Researcher: The target is an Actinoplanes protein containing a von Hippel-Lindau tumour suppressor beta domain, and the binder is a 65-residue minibinder.

Target sequence: MKTRRMMGTAAVGVVVAVIATTQGGASAASAGFSYTGVSPSPCGRALVSQSGDDTKVPLDITNDTAEPIGLAWRDFTGKRSQFRTIAAGDSVETSLTYRKHVWEVTDKAGKCLRLFVINTTATSASIVLN

Starting binder: MLENMTLEEALEVIFTKSPNGEEKFERYLRSGAFGSDFTEEDKAAIRILARNQDAFERESKRRSR

What is the site like?

Modeller: It includes the target's W73, R84 and H101 on strands, and S51, D54, F76, S95, L96 and Y98 in loops, so it mixes aromatic and aliphatic surface with polar groups. The binder meets it mainly through helices 2 and 4. Every structure and binding outcome here is computed rather than measured.

Researcher: Is the effect of L29→H with E57→K on affinity positive, negative or null?

Modeller: Strongly negative in the prediction. The binder's L29, on helix 2, rests against target W73, while its E57, on helix 4, hydrogen-bonds to target T94 and S95. Histidine is more polar than leucine, and lysine cannot accept those bonds. Either could matter, but the candidate has no reliable pose to inspect.

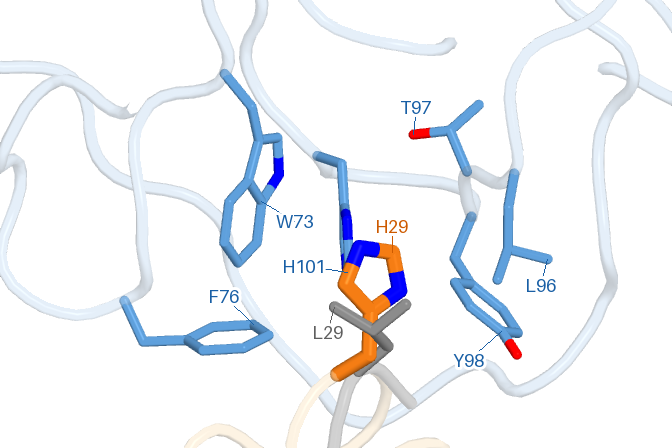
Binder swap L29→H near target W73, Y98 and H101, with the old side chain gray, the new one orange and target residues blue. Dashes in these pictures mark polar contacts in a single prediction; the text goes by what most predictions agree on, which may be fewer bonds.

Researcher: Do E26→Y, L29→Y and R51→L together gain affinity?

Modeller: No, predicted affinity drops sharply. The binder's E26, on helix 2, loses the charge that pairs with target K56, and position 29 brings a larger ring to target W73. Replacing R51 on helix 3 removes a positive charge near target K79, but any benefit is hidden. The docking is too uncertain to apportion blame.

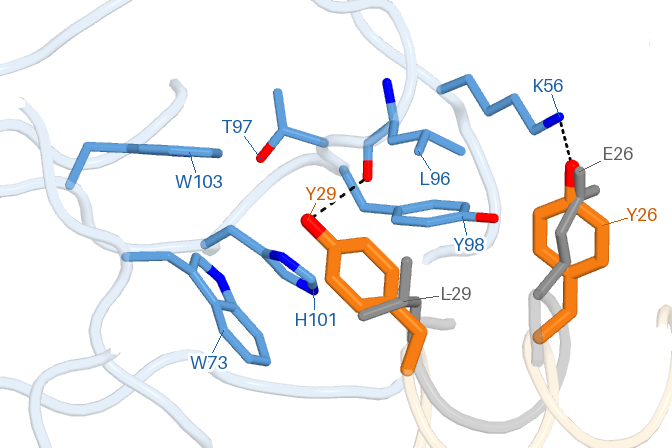
Binder swaps L29→Y and E26→Y near target K56, W73 and L96.

Researcher: Should I prioritize E26→K with R58→K?

Modeller: No, predicted binding falls. Lysine at binder position 26 would face target K56 with a like charge, and at 58, on helix 4, it keeps a positive charge near target R84. Repulsion is plausible, though no dependable pose confirms it. The starting design remains the incumbent.

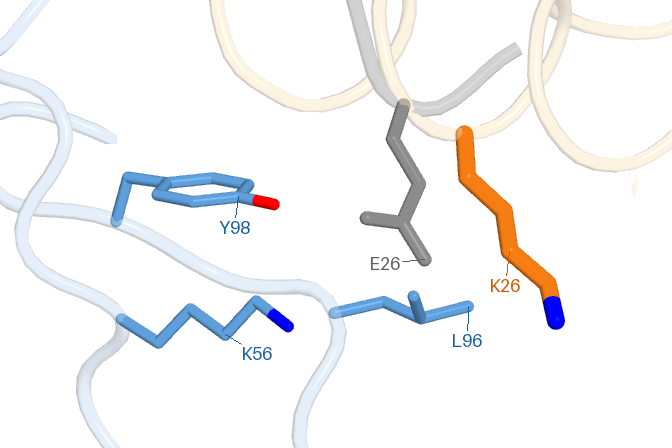
Binder swap E26→K near target K56, L96 and Y98.

Researcher: Do S31→T, A33→R and G35→P tend to improve or spoil binding?

Modeller: They improve predicted binding greatly, and all three enter the new incumbent. On helix 2, the binder's S31 has a backbone hydrogen bond to target S51, whereas T31 only grazes target S51 and F76. Loop positions 33 and 35 make no lasting contact before or after. Elsewhere, binder L29 gains packing against target Y98, and binder R30 gains packing and a backbone hydrogen bond with target G52. Proline may stiffen the loop and help seat the helix, but no swap can be credited alone.

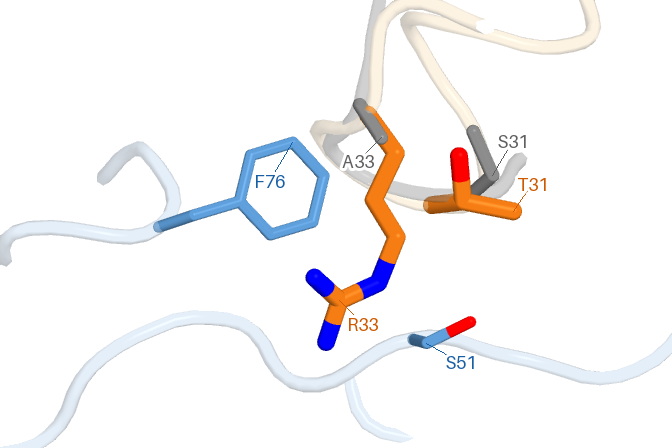
Binder swaps S31→T and A33→R with target S51 and F76.

Researcher: What is the effect of L29→I, T31→V and E57→V?

Modeller: Predicted affinity is much lower, with no trustworthy pose. The incumbent's L29 now nestles among target W73, L96 and Y98. Isoleucine is equally hydrophobic but branches closer to the backbone, so it may fit differently. Valine removes the hydroxyl at binder position 31 and, at 57, the carboxylate that bonds to target T94 and S95.

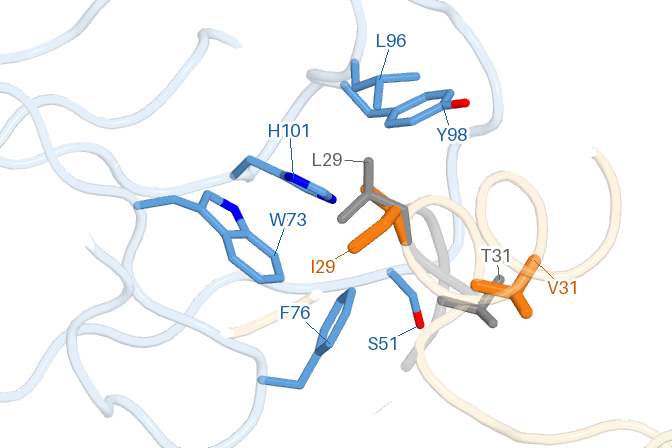
Binder swaps L29→I and T31→V near target S51, W73, L96 and Y98.

Researcher: Is E26→Q with R30→Y a gain in affinity?

Modeller: No, it is a large predicted loss. The incumbent's R30, on helix 2, lies along target G52, D53, D54 and Y98 and forms a salt bridge with target D54. Tyrosine cannot supply that charge, and glutamine at binder position 26 cannot keep the bridge to target K56. The placement is unreliable, so this explanation is an inference.

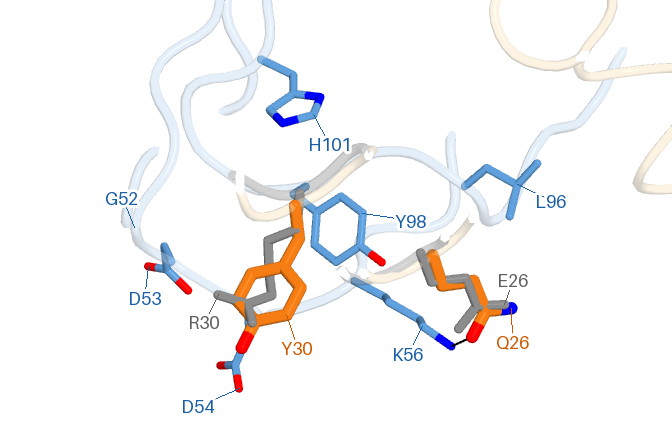
Binder swaps R30→Y and E26→Q near target D54, K56 and Y98.

Researcher: Is R30→L with D54→E worth prioritizing?

Modeller: No, expected binding falls steeply and no clear pose emerges. Leucine at binder position 30 offers packing but no charge for the target's D54. The binder's own D54, on helix 4, lies against target F83 and forms a salt bridge with target R84. Glutamate keeps that charge with a longer reach, and its separate effect is unknown.

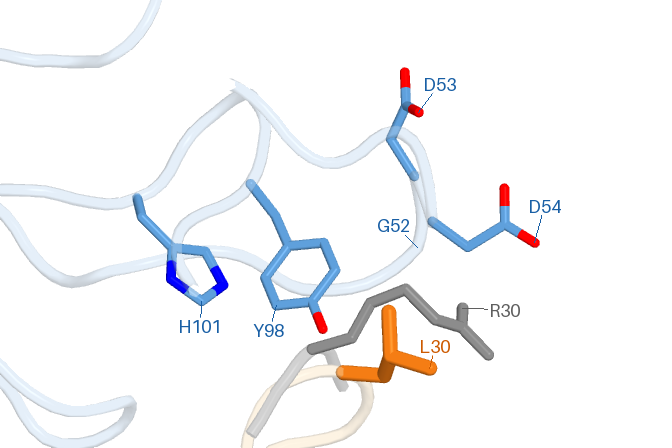
Binder swap R30→L near target G52, D53, D54 and Y98.

Researcher: And does R30→L paired with E57→D improve or spoil binding?

Modeller: It spoils predicted binding badly, again without a credible pose. Aspartate at binder position 57 may be too short to reach target T94 and S95. However, both R30→L candidates fare poorly despite conservative companion swaps, which casts suspicion on losing the arginine.

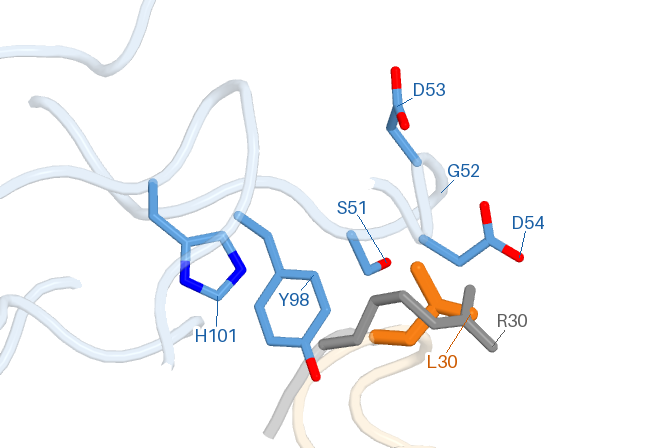
Binder swap R30→L near target S51, D54, Y98 and H101.

Researcher: Is the effect of R51→A with F56→Y positive or negative?

Modeller: Positive in the prediction, so both join the incumbent. Binder position 51 only brushes target S81 and Q82, whether arginine or alanine. On helix 4, Y56 packs against target L96 as F56 does, while binder E57 loses its hydrogen bonds to target S95. These contacts don't explain the gain. Shedding a positive charge near target K79 might help, but that is not isolated.

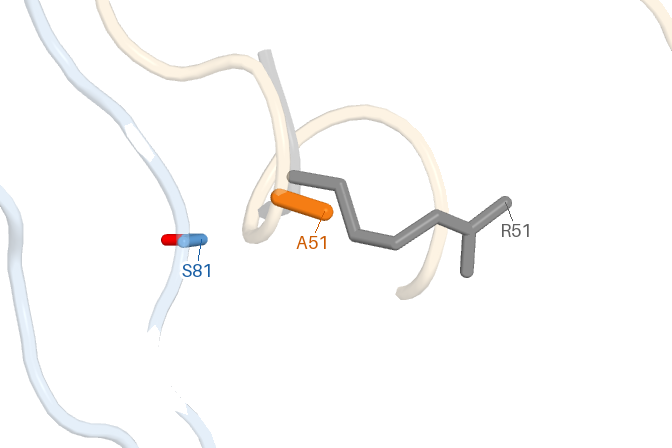
Binder swap R51→A beside target S81.

Researcher: Do Y28→E and R30→I raise affinity?

Modeller: No, they lower predicted affinity considerably and leave the docking unresolved. The binder's Y28, on helix 2, leans on target F76, and glutamate would put a charge beside that ring. Isoleucine at 30 gives up the salt bridge to target D54, a loss shared by every replacement of R30 so far.

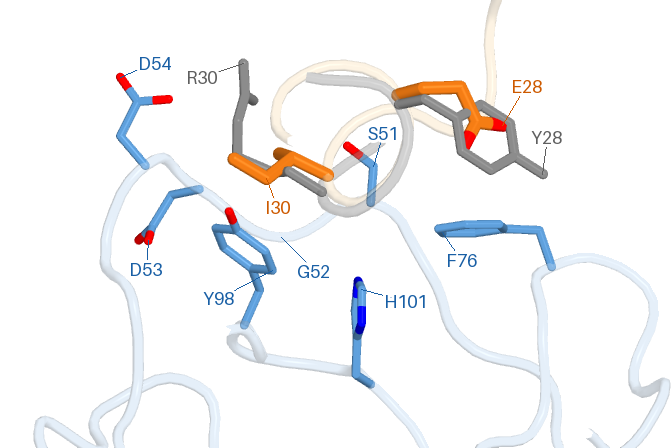
Binder swaps R30→I and Y28→E, overlaid on the incumbent's pose, near target D54, F76 and Y98.

Researcher: Should I prioritize E26→M with L29→Y?

Modeller: No, predicted binding is far weaker. The binder's M26 packs against target L96 and Y98 but forfeits the salt bridge to target K56. Its Y29 keeps the leucine's partners and also reaches target T97 and H101. Binder R30 and A51 gain hydrogen bonds, while E57 loses its bond to target T94 and its packing on L96. The broader contact apparently fails to repay what is lost.

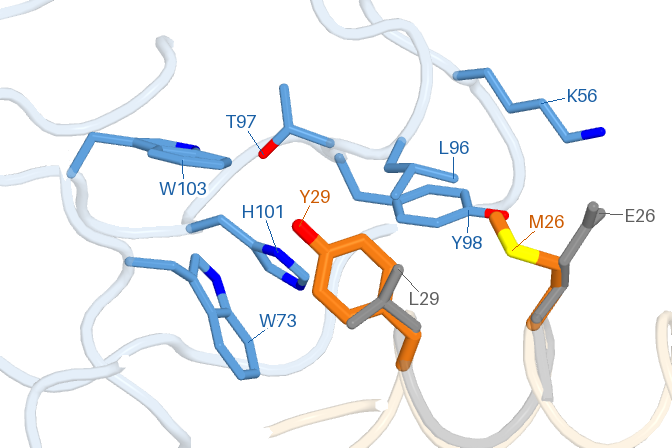
Binder swaps L29→Y and E26→M among target K56, W73, L96, Y98 and H101.

Researcher: Would L29→W with R30→S improve binding or spoil it?

Modeller: Spoil it severely, by the prediction. Tryptophan may be too bulky for the space binder L29 fills between target W73, L96 and Y98. Serine lacks both arginine's reach along target Y98 and its charge for target D54. No settled pose separates these possibilities.

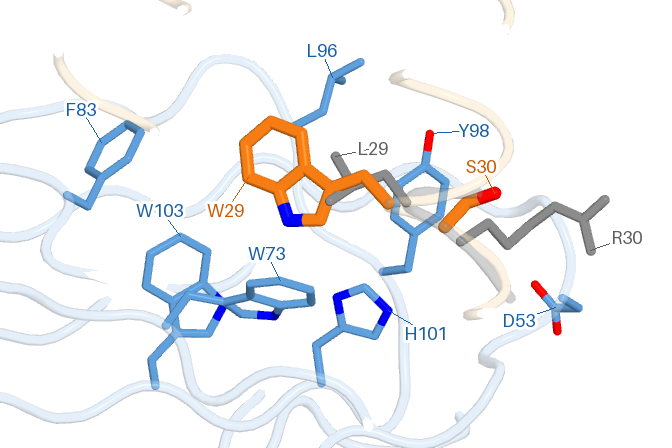
Binder swaps R30→S and L29→W near target D53, W73, L96 and Y98.

Researcher: What do L29→R and Y56→H do to affinity?

Modeller: The predicted effect is strongly negative, and the binder's placement is uncertain. Both original residues touch target L96. Arginine brings a charge to that hydrophobic patch, and histidine offers it a smaller, more polar ring, so poorer nonpolar packing is a reasonable guess.

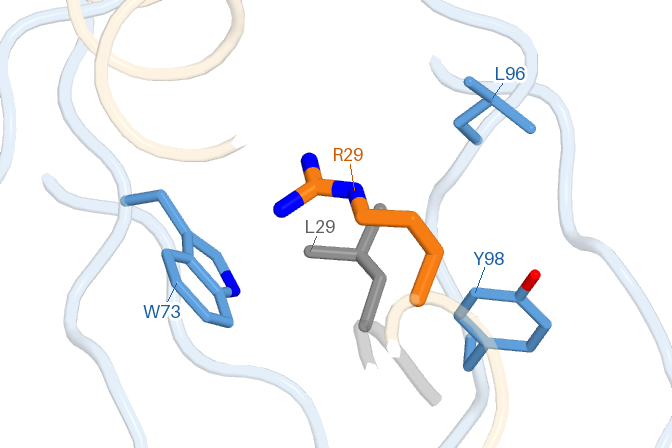
Binder swap L29→R, overlaid on the incumbent's pose, near target W73, L96 and Y98.

Researcher: Does T31→L with Q53→Y gain affinity?

Modeller: No, modelled affinity falls a long way. The binder's Q53, on helix 4, touches target W73 and F83. Tyrosine keeps those, reaches target L96 and W103, and hydrogen-bonds to target S81 and L96. Binder L31 gains a backbone bond to target S51. Yet binder R30 loses its contacts with target G52 and its backbone bond to H101, suggesting that the added bulk unseats helix 2.

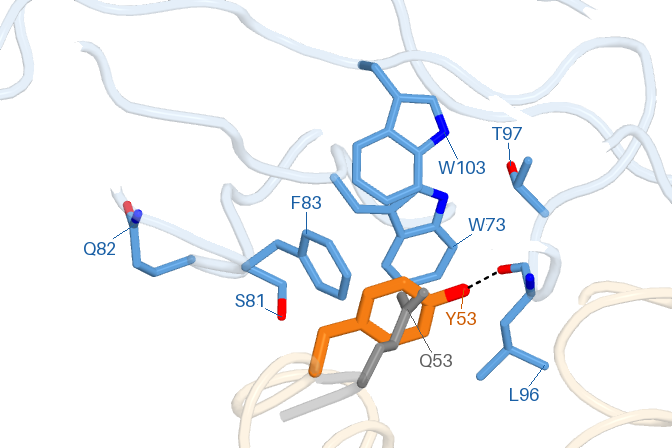
Binder swap Q53→Y among target W73, F83, L96 and W103.

Researcher: Does A51→N with D54→T deserve priority?

Modeller: No, predicted binding declines heavily. The binder's N51 gains a hydrogen bond to target S81, but T54 trades the salt bridge with target R84 for a hydrogen bond and stops packing against target F83. Binder Q53 leaves target W73 and F83 for Q82, and binder R30 loses its backbone bond to target G52. The new polar contacts seem a poor exchange.

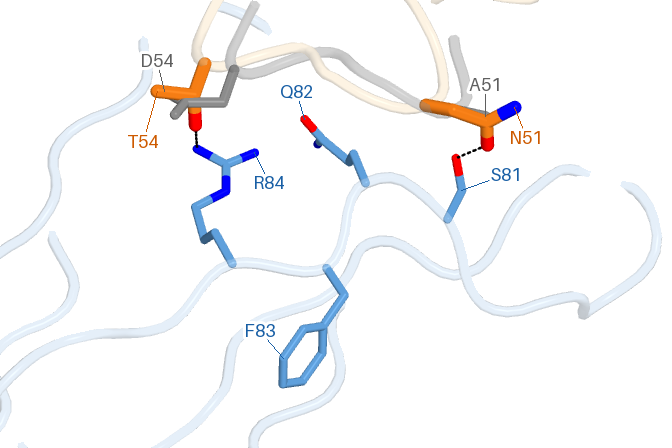
Binder swaps D54→T and A51→N near target S81, Q82, F83 and R84.

Researcher: Do Y28→A and F38→Y tend to improve or spoil binding?

Modeller: They improve predicted binding, and both are carried forward. The binder's A28 scarcely reaches target F76, where tyrosine packs, and loop position 38 has no stable target contact with either ring. Binder E57 regains a hydrogen bond to target S95. The ring at 28 appears dispensable, though the cause of the gain is unclear.

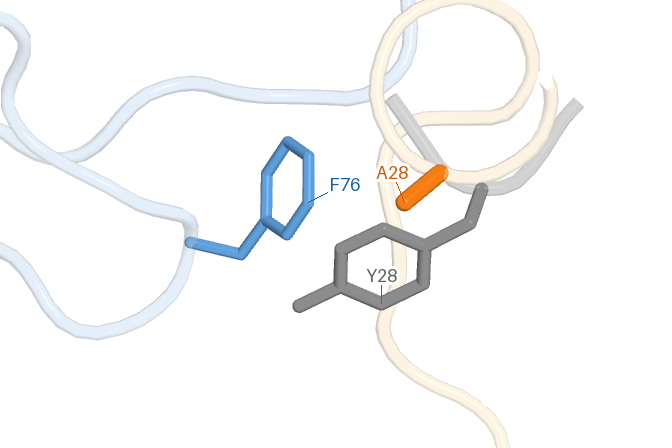
Binder swap Y28→A beside target F76.

Researcher: Which design is best overall?

Modeller: That last candidate, carrying Y28→A, S31→T, A33→R, G35→P, F38→Y, R51→A and F56→Y. It is predicted to bind far better than the start, with a confidently modelled interface.

Final binder: MLENMTLEEALEVIFTKSPNGEEKFERALRTGRFPSDYTEEDKAAIRILAANQDAYERESKRRSR

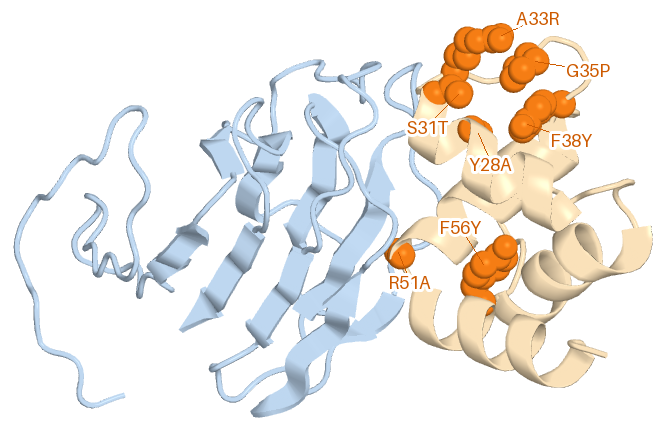
The final complex, with the target pale blue, the binder pale orange and side chains that differ from the start as orange spheres.

Researcher: So what does this target want from a binder?

Modeller: The predictions favor a hydrophobic centre flanked by matched charges. On helix 2, that means leucine at 29 against target W73 and Y98, and arginine at 30 lying along target Y98 and pairing with target D54. They also favor glutamate at 26, although in the final model it packs on target L96 without the bridge to K56. On helix 4, they favor aspartate at 54 for target R84, an aromatic ring at 56 for target L96, and glutamate at 57 for target S95.

Alanine suffices at binder positions 28 and 51, and the gains come with swaps at the interface's edge or in a loop. The predictions argue against removing the charges at 26, 30, 54 and 57, replacing L29, or adding bulk at 31 and 53 merely for more contact. Since every candidate combines swaps, these preferences are firmest at 29 and 30, where many different replacements all accompany weaker predicted binding.